Nanobody mutations against the flagellar secretion chaperone FliS from Hydrogenibacillus

Target sequence: MYGGAMQYRMNQVLTAPPEELVLLLYDAAIKSGRQAVRAIAERDFAAANDRLIHMQEVLAALIRGLDLERPPARELYQLYDFMTRHLIAANLKKDAQNVQDVLALLEDLRETWAQAIRLARAEGAADRAAAPDDRRA

Starting nanobody, numbered sequentially along the chain: EVQLQASGGGLVQPGGSLRLSCAASGITVSNYWNSWYRQAPGKQREVVATIFQRGFATYQDSVEGRFTISRDMAKNTVYLQMNSLKPEDTAVYFCNAVMIPKSDDDYWGQGTQVTVSS

Predicted complex (target, then binder):
């Protein structure tokens, strides 16, 4: 009976534009990071370990998606690598501050990325409105 | 028009220090990710340090602990403080500004030579 939710998730991933896939990955890492901070505060170190490893897997996926020939991929690689090393250290020490530092960077990246997508979509709409013989109310 | 003016290079002995400056016009440096790159003779250009919009910074492993990237908002200038310089740090250094993810606004300064030798 239950197959609709699984099919929906597969369709969303397979059809998401590349820039929106990045937002989904940022959101996944942010969610796991908030869960990890809470787990550390509650001294649930098994849950903290699980959530921090998930964040590292998300960062690895972001790194694999980079084209280092195109700006700003080199800067992004350096940042994602720093975040990964910071999370490894946080997990060894159960240090919520390192996780919060990575969360702040991810939230800033997410907002910057989302704003750029909105601007690009607004430019696309304006270009279509300026096309010859094409009017909009 | 956008201009990045890099300066502060020179000849220095091993263990010495230099401070590179990248004065910007036509952009506000805090709206960009600002990086220092370097290129040694016969090698590819590599990122050395980056300062992000919120002031967080990252470094190449070989310079971490010796180099510090910073900004002065009043002067619209990005700095690279280079301490404990080694012959391996000899290169032309370039500053760079990029806005994420609308990366078509990638700007470069002219290079400044840093030479570390006795």
């Amino acid at each position: 009976m239950y197959g609709g939710a699984m099919q929906y998730r597969m369709n969303q991933v397979l059809t998401a534009p590349p820039e929106e896939l990045v937002l989904l990955l940022y959101d996944a890492a942010i969610k796991s990071g908030r869960q990890a901070v809470r787990a550390i505060a509650e001294r649930d170190f098994a849950a903290a370990n699980d959530r921090l490893i998930h964040m590292q897997e998300v960062l690895a996926a972001l790194i694999r998606g980079l084209d280092l020939e195109r700006p700003p991929a080199r800067e992004l690689y350096q940042l994602y690598d720093f975040m990964t090393r910071h999370l490894i250290a946080a997990n060894l020490k159960k240090d919520a501050q390192n996780v919060q530092d990575v969360l702040a960077l991810l939230e800033d990246l997410r907002e910057t990325w989302a704003q750029a997508i909105r601007l690009a979509r607004a430019e696309g709409a304006a270009d279509r409105a300026a096309a010859p013989d094409d009017r909009r109310a | 028009e956008v201009q990045l003016q890099a300066s502060g290079g020179g000849l220095v002995q091993p263990g010495g220090s230099l401070r590179l400056s990248c004065a910007a016009s036509g952009i506000t440096v805090s709206n960009y990710w600002n990086s220092w790159y370097r290129q040694a003779p016969g090698k590819q250009r590599e990122v050395v340090a980056t300062i992000f919009q919120r002031g967080f910074a990252t470094y190449q492993d070989s310079v971490e602990g010796r180099f510090t990237i910073s900004r002065d908002m009043a002067k619209n200038t990005v700095y690279l403080q280079m301490n404990s310089l080694k012959p391996e740090d000899t290169a032309v250094y370039f500053c760079n500004a990029v806005m994420i993810p609308k990366s078509d606004d990638d700007y470069w300064g002219q290079g400044t030579q840093v030479t570390v030798s006795s």

All structures and binding effects are predicted from modelled interfaces, not measured.

Round 1. Mutating binder S to R at position 35 (CDR1) and T to D at position 50 (CDR2) is expected to weaken the complex. In the parent sequence, binder S35 only grazes target E75, while T50 rests against E75 and hydrogen-bonds to Q78. The variant cannot be placed reliably. An aspartate beside E75 may be repelled, but neither mutation is isolated.

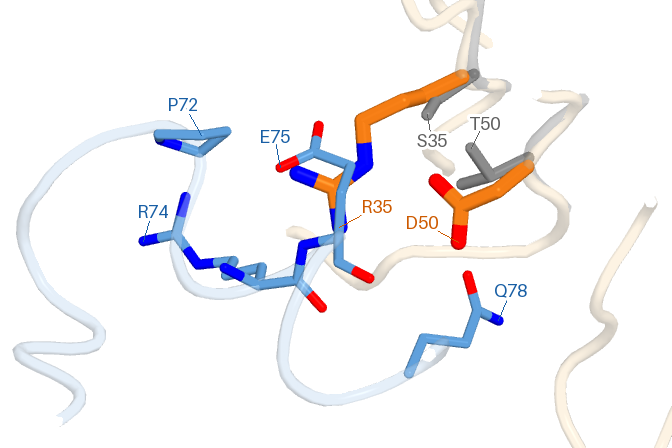
S to R at position 35 and T to D at position 50, overlaid on the parent pose near target E75 and Q78, with old side chains gray, new ones orange and target residues blue. Here and below, any dashes link polar atoms that lie close in one sampled model; the text counts only contacts that most of the models share.

Round 2. Against the unchanged parent sequence, a variant with W to H at position 33, S to R at position 35, R to M at position 54 and F to H at position 56 loses on predicted affinity. Binder W33 covers target E75, L76 and L109, R54 meets D108, and F56 covers L79, F82 and L105. No dependable pose emerges; smaller, more polar histidines probably suit these hydrophobic surfaces poorly.

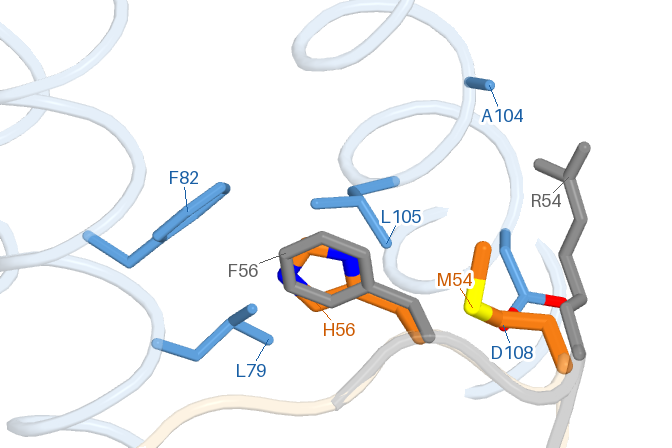
F to H at position 56 and R to M at position 54, overlaid on the parent pose near target F82, L105 and D108.

Round 3. Introducing S to L at position 103 (CDR3) greatly improves the modelled grip on the target. Serine touches only target P72, whereas leucine also reaches W113, plausibly burying more nonpolar surface between the two rings. This variant becomes the parent sequence.

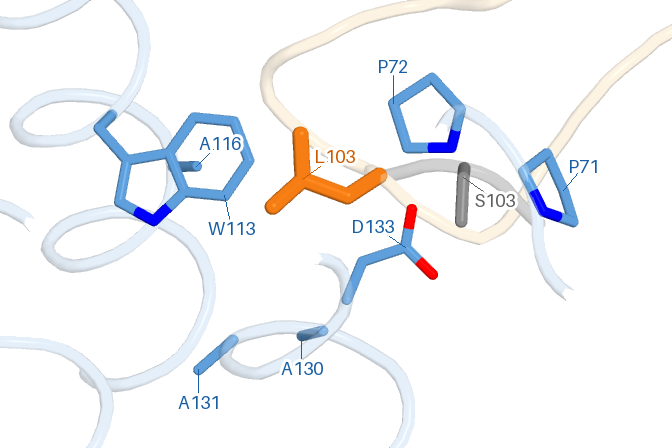
S to L at position 103, near target P72 and W113.

Round 4. With F to Y at position 52 and I to L at position 100, predicted binding is far inferior. In the parent sequence, binder F52 contacts target L79, and I100 contacts P72 and T112. Both mutations are conservative, yet the pose becomes uncertain, and the old contacts do not explain why.

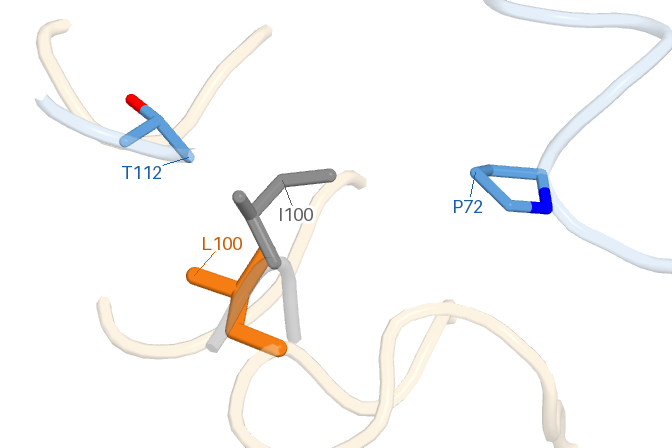
I to L at position 100, near target P72 and T112.

Round 5. Mutating S to K at position 35 and L to W at position 103 is expected to weaken the complex greatly. Binder S35 hydrogen-bonds to target E75 in this parent sequence, and L103 lies against P72 and W113. Either larger side chain might crowd its site, though no reliable pose is available to show it.

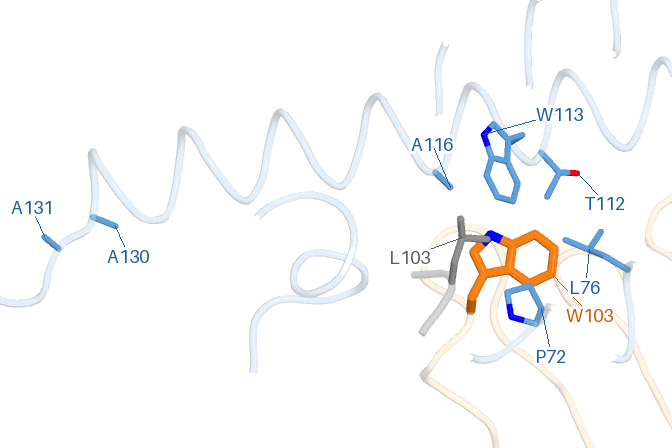
L to W at position 103, near target P72 and W113.

Round 6. The variant with F to Y at position 52 and T to L at position 58, both in CDR2, wins on predicted affinity. Binder Y52 retains target L79 and adds packing against E75 and a hydrogen bond to its backbone. L58 gives up threonine's hydrogen bond to Q78 but covers Q78, L79 and F82, a largely nonpolar patch. Binder T50 regains its bond to Q78, and D61 forms a salt bridge with target R85. Both mutations enter the parent sequence.

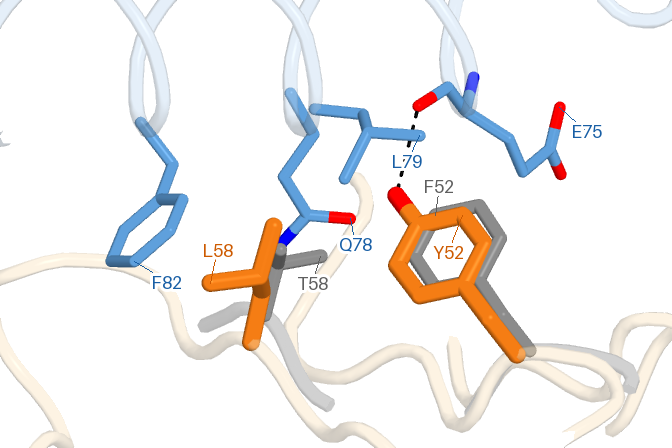
T to L at position 58 and F to Y at position 52, near target E75, Q78, L79 and F82.

Round 7. Reverting L to S at position 103 loosens the modelled grip. Leucine contacts target P72, T112 and W113, while serine reaches only P71. Binder I100 and P101 move against W113, apparently without making up the loss, so leucine stays.

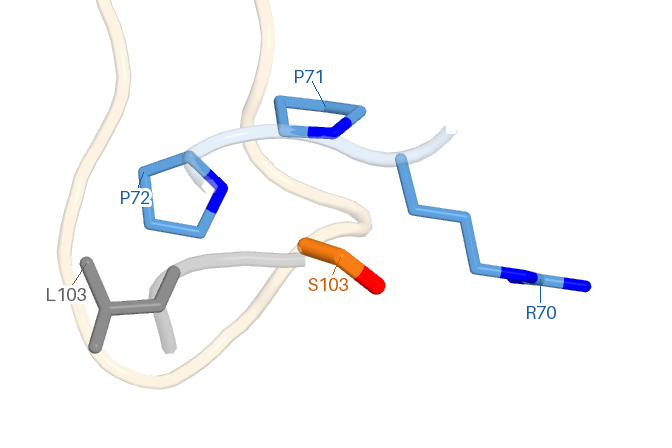
L to S at position 103, with the parent overlaid on the new pose near target P71 and P72.

Round 8. With T to N at position 50 and Y to K at position 52, computed binding is far inferior. The mutations replace binder residues that hydrogen-bond to target Q78 and the E75 backbone, and no trustworthy pose results. Lysine could complement the charge of E75, but probably cannot match the ring's packing against L79.

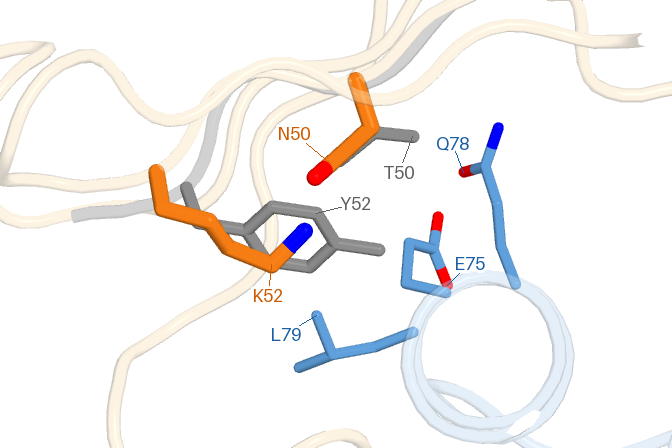
Y to K at position 52 and T to N at position 50, overlaid on the parent pose near target E75, Q78 and L79.

Round 9. Mutating P to L at position 101 is expected to weaken the complex. Proline touches target Q115, whereas leucine reaches the hydrophobic W113, A116 and I117. However, the pose shifts: binder L103 leaves target P72 for R70, Y37 loses R74, and the salt bridge from D61 to R85 breaks. These losses may outweigh the new packing, and proline stays.

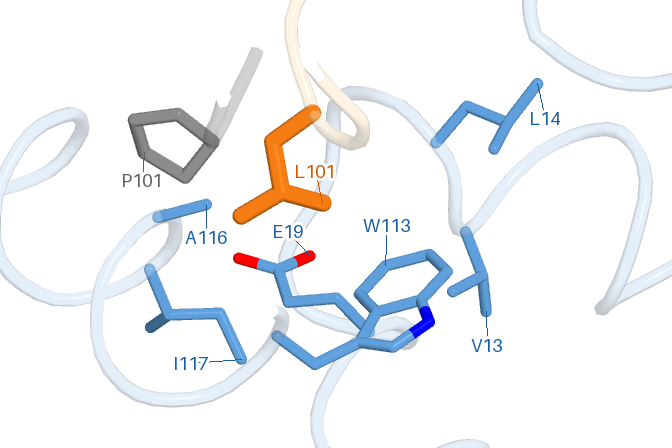
P to L at position 101, with the parent overlaid on the new pose near target W113, A116 and I117.

Round 10. A variant with S to I at position 35, Y to F at positions 52 and 59, and P to F at position 101 loses heavily on predicted affinity. Binder S35 and Y59 only brush the target and P101 touches Q115, but the Y52 hydroxyl bonds to the backbone of target E75. Its removal is one plausible cause, although the pose is unresolved.

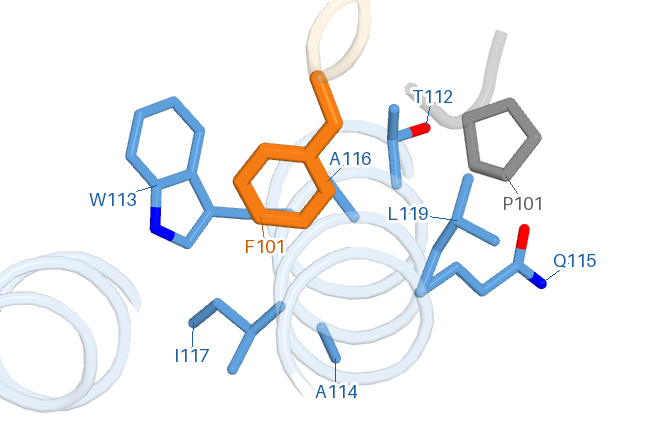
P to F at position 101, overlaid on the parent pose near target W113, Q115 and A116.

Round 11. Introducing Y to F at position 52 alone sharply loosens the modelled grip. Phenylalanine keeps target L79 but loses both the packing against E75 and the backbone hydrogen bond. This isolates the hydroxyl as important in this parent sequence, and hints that the mutation at position 100 was the liability in round 4.

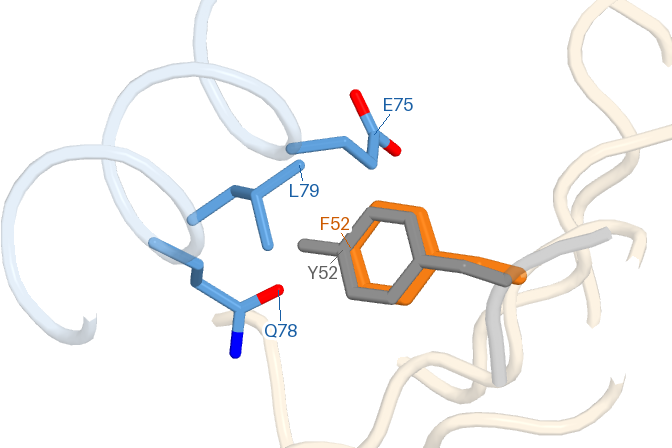
Y to F at position 52, near target E75, Q78 and L79.

Round 12. With R to S at position 54, F to G at position 56, P to Y at position 101 and D to L at position 106, predicted binding is far inferior. In the parent sequence these residues respectively form a salt bridge with target D108, cover L79, F82 and L105, touch Q115, and touch P71. The variant has no settled pose; losing the ring and the salt bridge may both contribute.

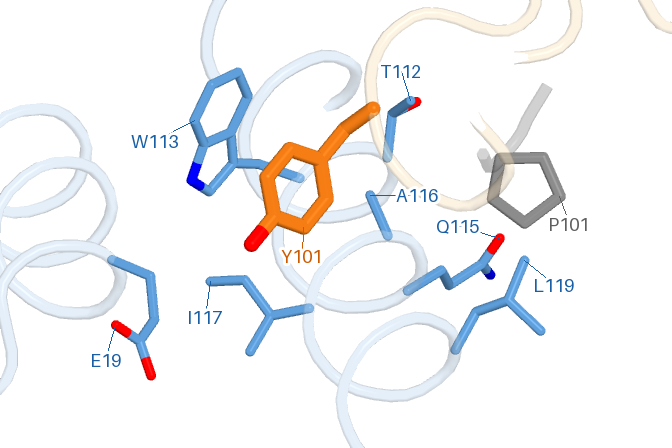
P to Y at position 101, overlaid on the parent pose near target W113, Q115 and A116.

Round 13. Mutating F to I at position 56 and D to G at position 104 is expected to weaken the complex greatly. Binder I56 keeps target L105 but loses L79 and F82. G104 gains a backbone hydrogen bond with target P71, which aspartate only grazed, while binder L103 loses W113. The result suggests that new hydrogen bonds cannot replace the broad aromatic contact, though the mutations are not separated.

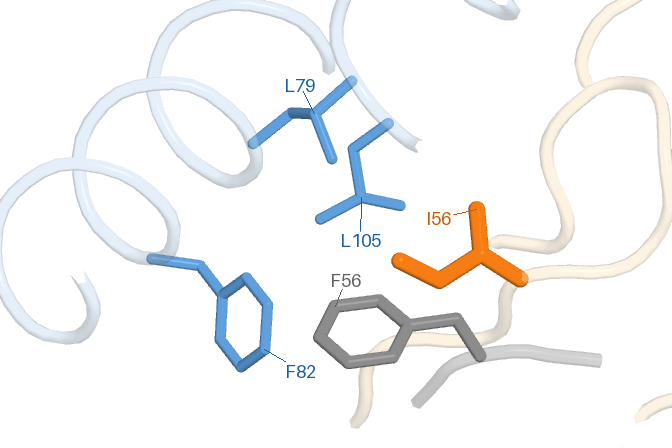
F to I at position 56, near target L79, F82 and L105.

Round 14. A variant with Q to P at position 53, R to K at position 54, L to Y at position 58 and I to L at position 100 loses heavily on computed affinity. In the parent sequence, binder Q53 and I100 adjoin target T112, R54 pairs with D108, and L58 covers Q78, L79 and F82. Proline might distort CDR2, or tyrosine overfill its site, but without a credible pose the cause remains open.

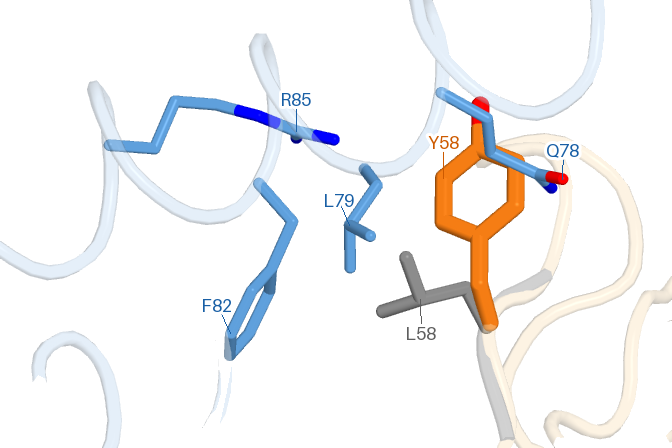
L to Y at position 58, overlaid on the parent pose near target Q78, L79 and F82.

Round 15. Introducing S to R at position 35 alone severely loosens the modelled grip. Serine makes only marginal contact with target E75, and the arginine variant cannot be positioned reliably. Despite the complementary charge, there may be too little room, consistent with every larger residue tried here.

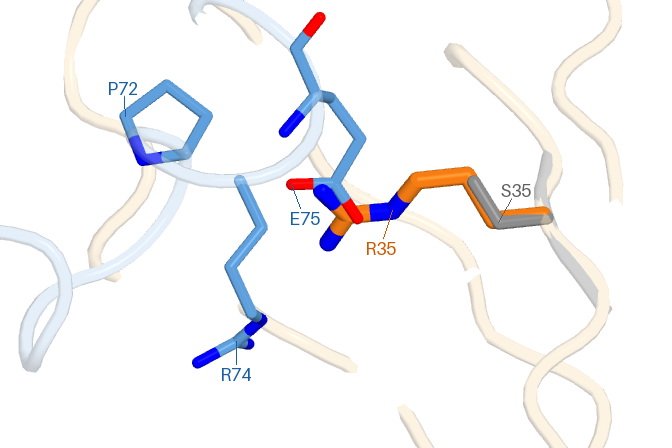
S to R at position 35, overlaid on the parent pose near target R74 and E75.

Round 16. With F to G at position 56, P to L at position 101, K to L at position 102 and L to I at position 103, predicted binding is far inferior. The mutations remove the ring covering target L79, F82 and L105, eliminate binder K102's salt bridge to target E123, and reshape the CDR3 residues facing P72, W113 and Q115. The pose is uncertain, and no single mutation can be blamed.

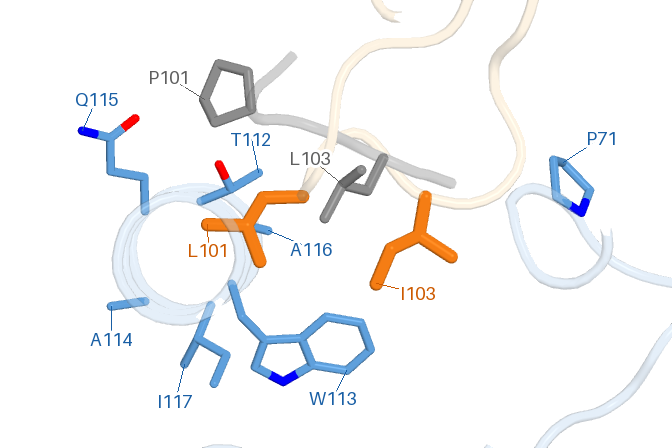
P to L at position 101 and L to I at position 103, overlaid on the parent pose near target W113, Q115 and A116.

Round 17. Mutating R to K at position 54, M to R at position 99, P to L at position 101 and L to S at position 103 is expected to strengthen the complex. Binder K54 still lies against target D108, but the salt bridge moves to E111. R99 grazes P72, where methionine had no stable contact. L101 covers W113, A116 and I117, S103 loses steady contact, and binder V98 and I100 gain P71 and W113, respectively. The mutations at 101 and 103 are each unfavorable alone, so the two leucines may be alternative ways of covering W113, though the other mutations could also account for the gain. All four are kept.

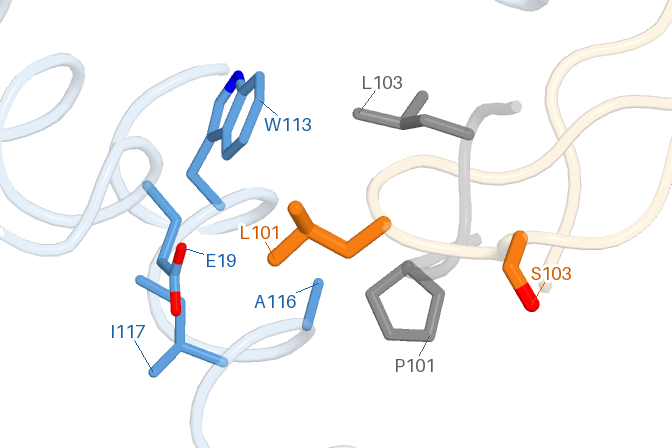
P to L at position 101 and L to S at position 103, with the parent overlaid on the new pose near target W113, A116 and I117.

The round 17 variant is the best overall, with a confidently modelled interface and far stronger predicted binding than the starting design.

Final sequence: EVQLQASGGGLVQPGGSLRLSCAASGITVSNYWNSWYRQAPGKQREVVATIYQKGFALYQDSVEGRFTISRDMAKNTVYLQMNSLKPEDTAVYFCNAVRILKSDDDYWGQGTQVTVSS

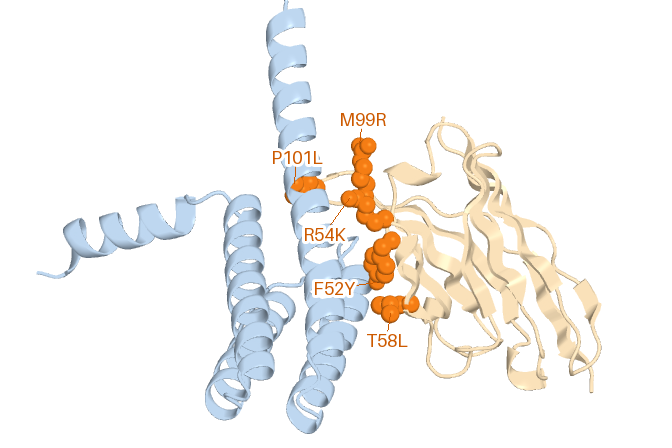
The final complex, with the target pale blue, the binder pale orange and side chains that differ from the start as orange spheres.

The predictions favor broad nonpolar coverage of the target's helices, edged by polar contacts. Binder W33 covers target L76 and L109, while aromatic F56 and aliphatic L58 share L79 and F82. Position 52 favors tyrosine, whose hydroxyl reaches the E75 backbone, and binder Y37 and T50 hydrogen-bond to E75 and Q78. A basic residue at 54 suits the acidic D108 and E111. In CDR3, the models favor isoleucine at 100 and one leucine against target W113, either at 103 or, in the final combination, at 101. They disfavor enlarging S35 or removing the hydroxyl at 52 and, on the evidence of combined mutations only, replacing T50, F56 or I100.